The target was the tail assembly chaperone gp38 from Enterobacterales.

Target sequence: MKFVNAKIYRPNERKFGEDAIYFISADGEDWYDSYGKFSQQYKLCIEPDSGVVRSVSEDAGRLYPAGFTVVEVDQLPDGFSIDGNWCYADGHVIKRMPTQEELIAQAERQKQTLLTAAANAIAPLQDAVDIGDATPEEVARLQDWKAFRVAVSRVNTAEVPVLFPNIPENR

Starting binder: MSKKTEYMFDGRLVVIEFISEGRYRFRAYAYKNGKPDKLLAEKEIEIDNDELIDPELHKFIFEFFKKLQ

This is the structural model for those sequences.
Amino acid sequence: MKFVNAKIYRPNERKFGEDAIYFISADGEDWYDSYGKFSQQYKLCIEPDSGVVRSVSEDAGRLYPAGFTVVEVDQLPDGFSIDGNWCYADGHVIKRMPTQEELIAQAERQKQTLLTAAANAIAPLQDAVDIGDATPEEVARLQDWKAFRVAVSRVNTAEVPVLFPNIPENR
Amino acid sequence: MSKKTEYMFDGRLVVIEFISEGRYRFRAYAYKNGKPDKLLAEKEIEIDNDELIDPELHKFIFEFFKKLQ
Repeated sequence: MKFVNAKIYRPNERKFGEDAIYFISADGEDWYDSYGKFSQQYKLCIEPDSGVVRSVSEDAGRLYPAGFTVVEVDQLPDGFSIDGNWCYADGHVIKRMPTQEELIAQAERQKQTLLTAAANAIAPLQDAVDIGDATPEEVARLQDWKAFRVAVSRVNTAEVPVLFPNIPENR
Repeated sequence: MSKKTEYMFDGRLVVIEFISEGRYRFRAYAYKNGKPDKLLAEKEIEIDNDELIDPELHKFIFEFFKKLQ
């Protein structure tokens, strides 16, 4: 069963009061007349055009369907979540392939995370060198982190997929 | 029986937790690195009319989403 392209509307007969929120499908069906007809274990709010799963419930009455199509499945893949990486297609939930723009954004976030980690590791080591108090081990670690930071800074995140260098091991 | 309903709304994770019949807890989180981060909003509600639980829940969901805008 599907409840296609749900929208908020005001029915002529407002069974649950004037202040209740009512939803109509593209087929002219009311949500409260319809959600009891779902029979599979999982009910999903999906984006109508892309099929991306944005909500999940075992109880259809707890779904807020406005702006979505509501579908049902009996099984969810291992690792399923509503992280935007899962789509409904032909009665099944499948892994969504990220767009190139999404991959670029993900790579840029990873790059910034690694640059921040390097900066945090370098600062105290550089201070030790600057005051003449660094041990040989601290000098070696400083060089490892600086080389890592330079390598990360040179990664071109506009050309995905990217490969970041490994975080330096403790010495 | 499911204890929660989840939504990904505008880069935020919204969790509606079933506590008991007619009692729900709403939480909205910033979503970073594939998991919940900072709690942005929280509300508990109680619905006294057993015949109107789902329509009343939707009114609270509507208002909660509106406040996240």

All structures and effects on binding reported here came from computation, not experiment.

The first variant combined L57V and K59D, and the predicted outcome was a large loss of affinity, with no reliable bound structure. Binder Leu57 had rested against target Arg62, and binder Lys59 against target Asp19 and Ala20. An aspartate beside target Asp19 may have been repelled, although the shortening at position 57 could also have contributed.

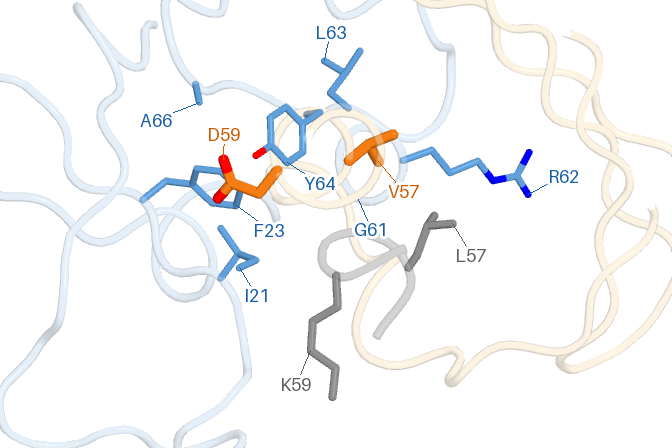
Close-up of K59D and L57V, overlaid on the earlier pose near target Ile21, Arg62 and Tyr64, with old side chains gray, new ones orange and target residues blue. Each close-up shows one of several predicted models, with close polar atoms joined by dashes; the text counts only contacts that most of the models share.

With P55N and H58R in the sequence, predicted affinity was far lower. Binder Pro55 had lain against target Phe16 and Tyr32. Binder His58 had sat among target Phe23, Tyr32 and Tyr64, hydrogen-bonding to Tyr32 and the backbone of Gly61 and Leu63. No dependable complex emerged, perhaps because arginine could not reproduce that compact arrangement.

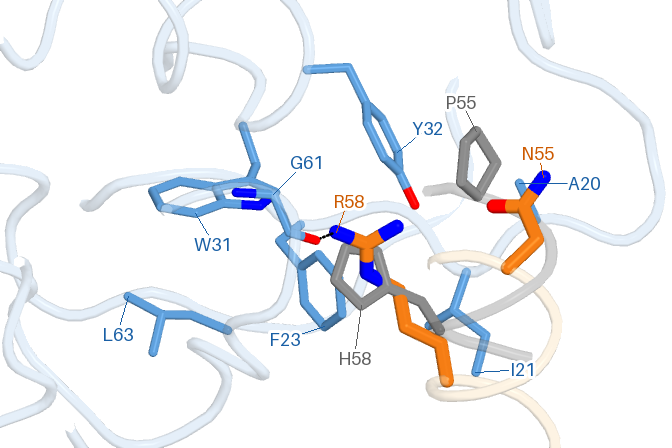
H58R and P55N beside target Phe23, Tyr32 and Gly61.

The consequence of L13Q, L52Y, P55G and I61A was a severe loss in modelled binding, leaving the binder's placement uncertain. The original side chains had met target Ile82, Phe16, Tyr32 and Tyr64, so the edits probably weakened several nonpolar contacts at once.

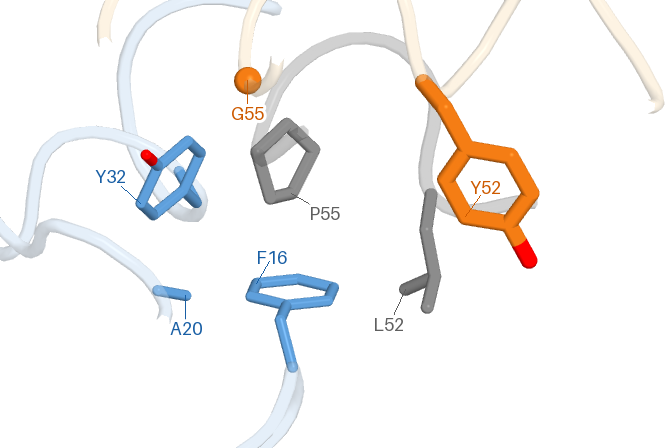
P55G and L52Y overlaid on the earlier pose, with target Phe16, Ala20 and Tyr32.

Applied to the baseline, Y7L and K59H were predicted to be detrimental. Binder Leu7 still touched target Ser55 but lacked the tyrosine's contact with target Tyr64 and its hydrogen bonds to the backbone of Arg62 and Tyr64. Binder His59 exchanged the lysine's packing for a hydrogen bond to the backbone of target Asp19. Either change could have been responsible.

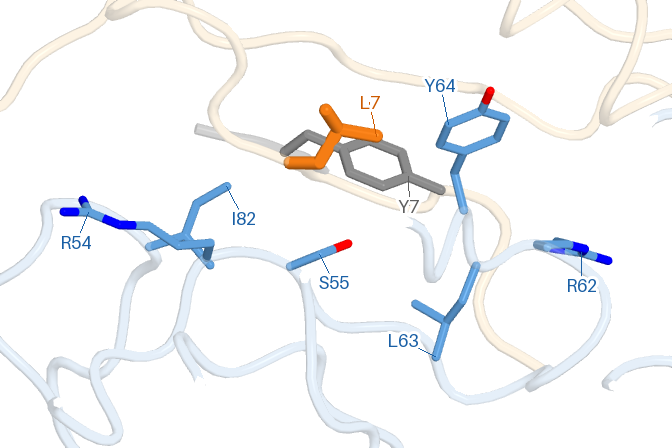
Y7L beside target Ser55, Arg62 and Tyr64.

For E6W, D54H, H58W and F65M, the prediction was sharply reduced binding, without a credible complex. Binder Glu6 had paired its backbone with target Val56, Asp54 had hydrogen-bonded to target Tyr35, and Phe65 had leaned on target Tyr64. Tryptophan may have been too bulky for the site of binder His58, but that edit was not isolated.

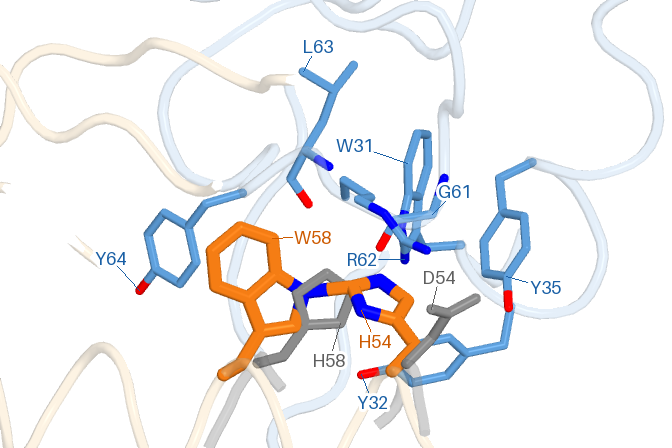
H58W and D54H beside target Tyr32, Tyr35 and Tyr64.

S2A with F62L brought a predicted loss of affinity. Binder Ala2 lacked the serine's contacts with target Glu58 and Arg62, while binder Leu62 retained target Ile21 and Tyr64 but no longer reached Ile8. Binder Phe18 and Phe65 also lost their contacts, and a new salt bridge from binder Asp54 to target Arg62 apparently did not compensate.

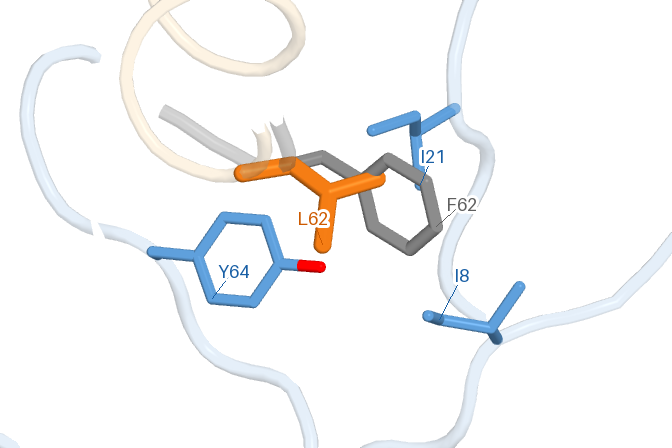
F62L beside target Ile8, Ile21 and Tyr64.

Once F18L and F62M were introduced, computed affinity fell steeply and no convincing complex remained. The binder's two phenylalanines had covered target Arg62 and the patch formed by Ile8, Ile21 and Tyr64, respectively. Both replacements stayed hydrophobic, and the contacts did not explain so large an effect.

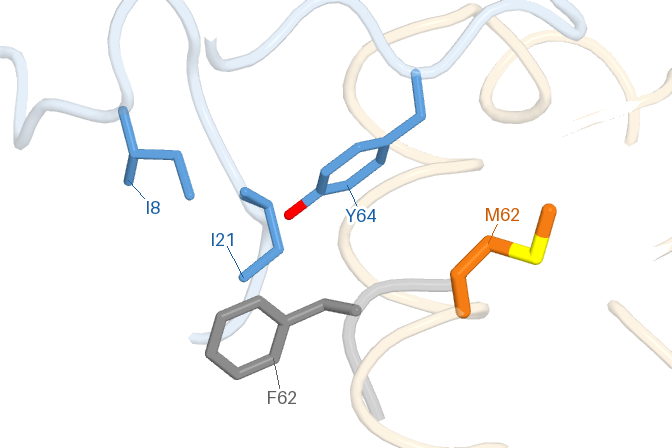
F62M overlaid on the earlier pose, with target Ile8, Ile21 and Tyr64.

E6P, L13K, L52F and K59R together produced a major loss in predicted binding, and the model could not place the binder reliably. Proline lacks an amide hydrogen and may have disrupted the backbone pairing of binder position 6 with target Val56. Lysine at binder position 13 also brought a charge toward the nonpolar target Ile82.

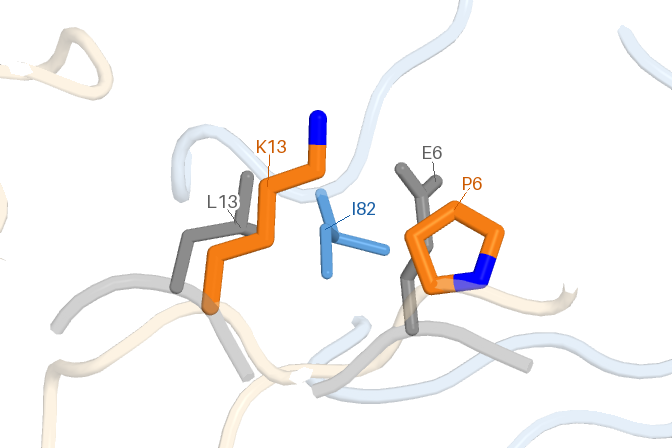
E6P and L13K overlaid on the earlier pose, with target Ile82.

Y7H, D54L, L57Q and H58S were predicted to be strongly detrimental, and again gave no trustworthy structure. The binder residues they replaced had surrounded the target's Gly61 to Tyr64 loop. Serine was probably too short to sustain the hydrogen bonds of binder His58, although the other edits may have mattered too.

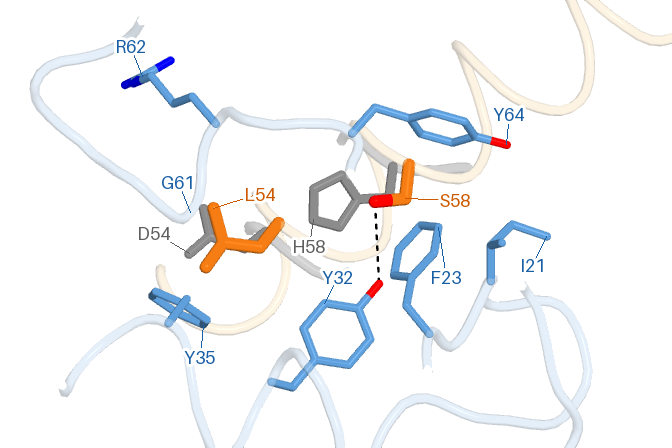
H58S and D54L beside target Phe23, Tyr32 and Tyr35.

The prediction for P55W and H58I was greatly reduced binding, with the complex left unresolved. Tryptophan may have crowded target Phe16 and Tyr32, and isoleucine had no polar side-chain atoms to replace those of binder His58.

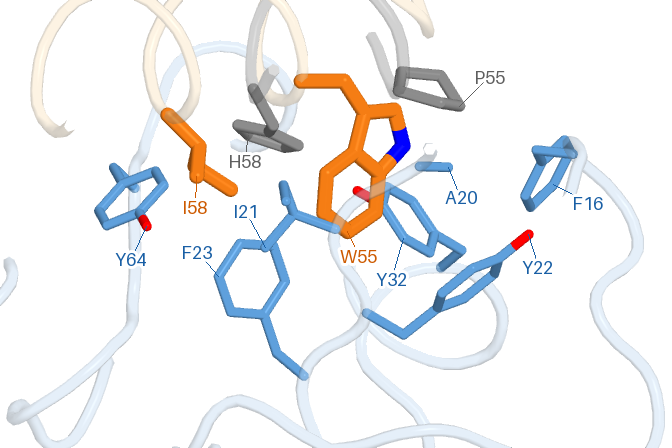
H58I and P55W overlaid on the earlier pose, with target Phe16, Phe23 and Tyr32.

S2K with D54Y brought a predicted gain of affinity and became the baseline. Binder Tyr54 gave up the aspartate's hydrogen bond to target Tyr35 but spread across Tyr35, Asp59, Gly61 and Arg62, hydrogen-bonding to Asp59. Lys2, unlike the serine, held no lasting contact. The binder shifted, with its Thr5 switching hydrogen-bond partners from target Ser57 to Arg62 and its Phe9 reaching target Tyr64. The broad tyrosine ring was a plausible, though unproven, source of the gain.

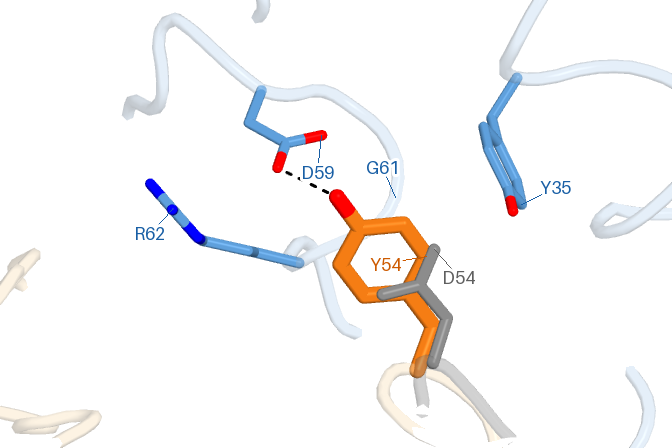
D54Y beside target Tyr35, Asp59, Gly61 and Arg62.

With F9G and L57D added, predicted affinity was much lower and no well-defined complex formed. Glycine removed the binder ring that had met target Tyr64 and Phe68, and may have destabilized the strand. Aspartate could in principle attract target Arg62, but it sacrificed the nonpolar surface of binder Leu57.

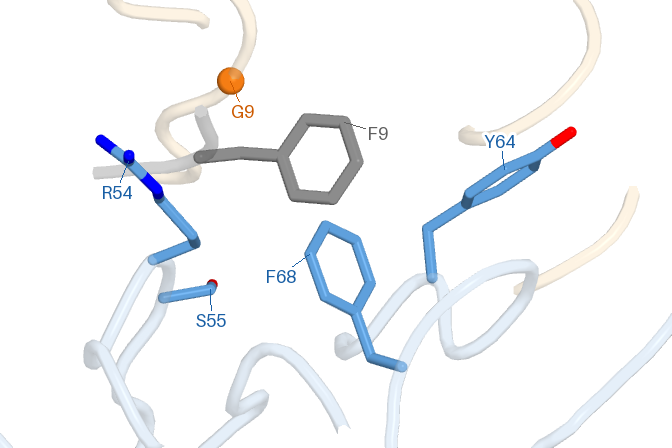
F9G overlaid on the earlier pose, with target Tyr64 and Phe68.

The consequence of Y24F and F62G was a large gain in modelled binding, and both were carried forward. Binder Phe24 settled against target Arg62, whereas the tyrosine had made no persistent contact. Binder Gly62 only grazed target Ile21 and Tyr64. The binder moved again, its Lys2 gaining backbone hydrogen bonds to target Glu58 and Arg62 as its Phe9 left target Tyr64. Removing a ring may have allowed better seating, but the two edits could not be separated.

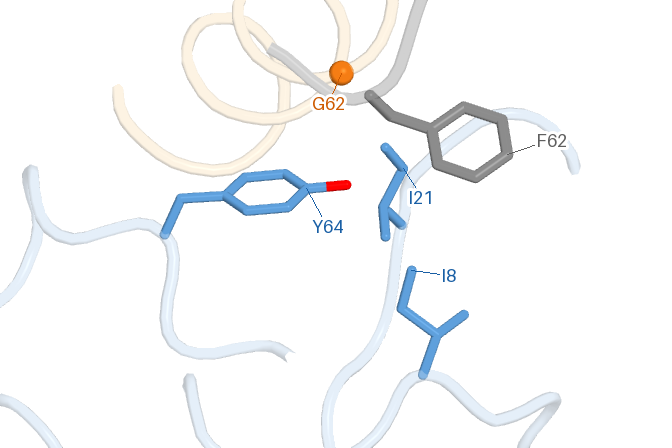
F62G beside target Ile8, Ile21 and Tyr64.

K4R and E56M were predicted to be beneficial and entered the baseline. Binder Arg4, like the lysine, only brushed target Val56 and Ser57, and neither residue at binder position 56 engaged the target consistently. Binder Lys2 and Tyr7 each lost an interaction, so the contacts did not account for the improvement.

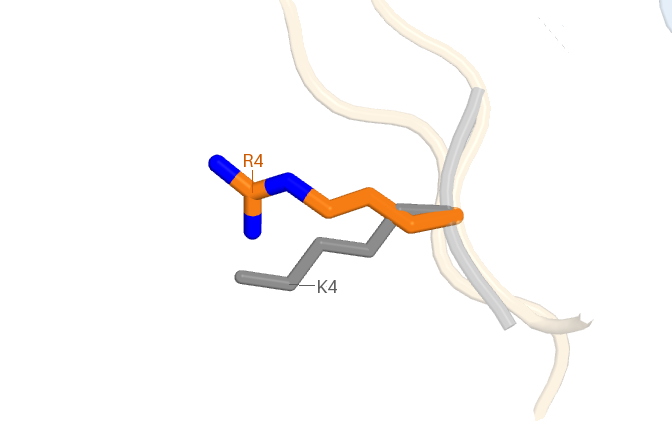
K4R, with no target residue close enough to be drawn.

For Y7I and E51K, the prediction was essentially unchanged binding, and the baseline stood. Binder Ile7 traded the tyrosine's packing on target Ser55 for several glancing contacts, while binder position 51 remained at the fringe of target Phe16. Neither original side chain appeared essential in this setting.

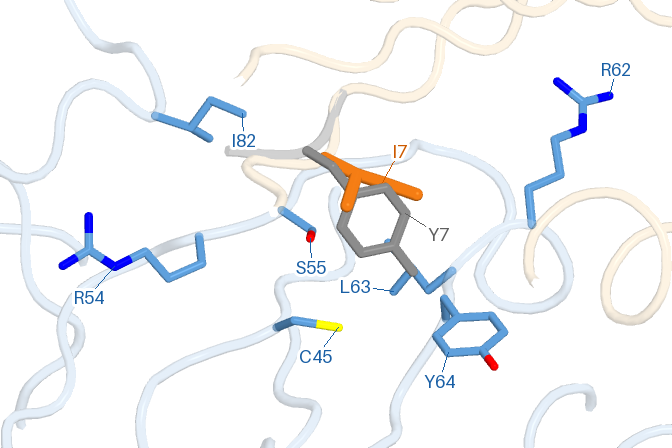
Y7I beside target Arg54, Ser55, Tyr64 and Ile82.

Combining Y7I, F18L, E51K and G62R gave a predicted gain of affinity, and all four were kept. Because Y7I and E51K had been neutral by themselves, the gain pointed to F18L, G62R or both. Binder Leu18 preserved the contact with target Arg62. The binder's own new Arg62 lay against target Ile21 and Tyr64, presumably using its aliphatic stem to cover surface that glycine had left open, and binder Lys59 gained contact with target Ala20.

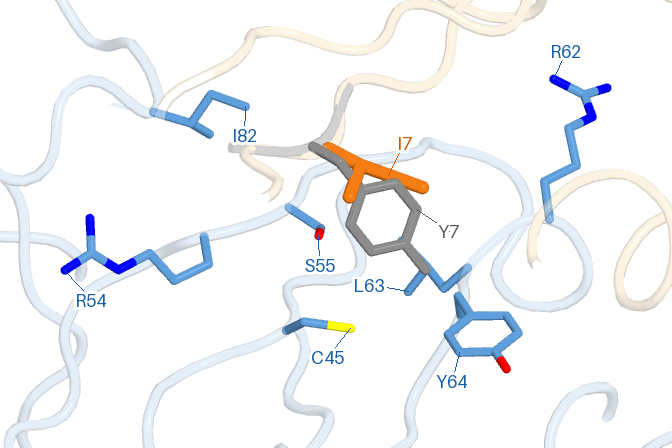
Y7I near target Arg54, Ser55, Tyr64 and Ile82.

Once K2F and H58I were in place, computed affinity was far lower, with no reliable binding arrangement. Binder Lys2 had bonded to target Glu58 and Arg62 through its backbone, which phenylalanine could in principle also do. Losing the side-chain hydrogen bonds of binder His58 was therefore the likelier cause.

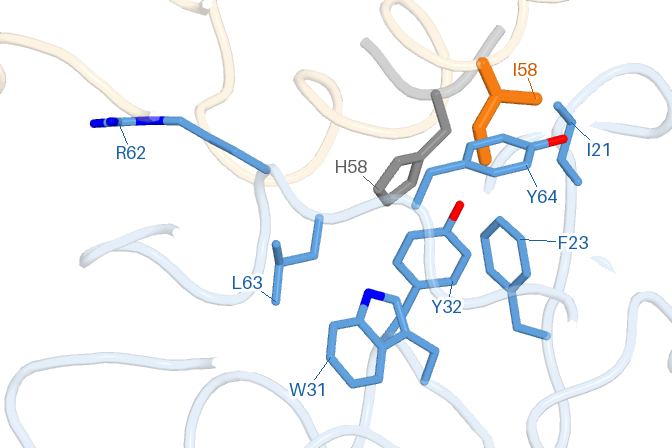
H58I overlaid on the earlier pose, with target Phe23, Tyr32 and Tyr64.

The best design carried S2K, K4R, Y7I, F18L, Y24F, E51K, D54Y, E56M and F62R. It was predicted to bind far better than the starting binder, through a confidently modelled interface.

Final binder: MKKRTEIMFDGRLVVIELISEGRFRFRAYAYKNGKPDKLLAEKEIEIDNDKLIYPMLHKFIREFFKKLQ

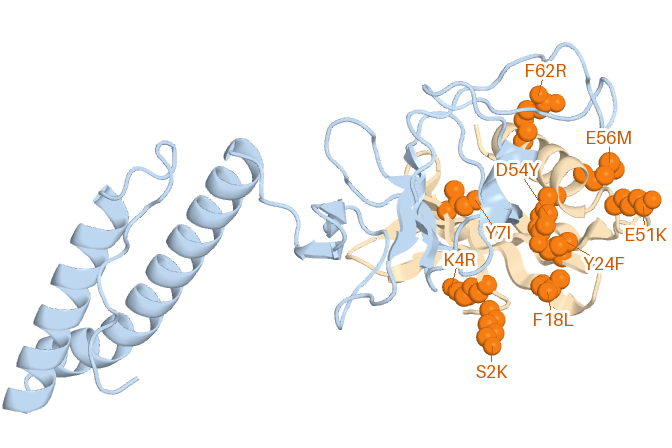
The whole final complex, with the target pale blue, the binder pale orange and side chains differing from the start as orange spheres.

Overall, the predictions favored a binder helix centered on His58, whose small polar ring fitted among target Phe23, Tyr32 and Tyr64 and hydrogen-bonded to Tyr32 and the loop backbone. Around it they favored tyrosine at 54 across target Tyr35 and Asp59, compact Pro55 against target Phe16 and Tyr32, nonpolar Leu57 on target Arg62, and Lys59 beside target Asp19. Binder position 62, facing target Ile21 and Tyr64, did not need an aromatic ring, since glycine and then arginine appeared in improved variants. Alongside the helix, the preferred design paired the backbones of binder Glu6 and Met8 with target Val56 and Arg54, and placed nonpolar Met8 and Leu13 on target Ile82.

The predictions argued against replacing binder His58, Pro55 or Leu57, and against an acid at 59, proline at 6, glycine at 9 or a polar residue at 13. Every such variant fared far worse, although each carried other edits, so the evidence against any single change remained indirect.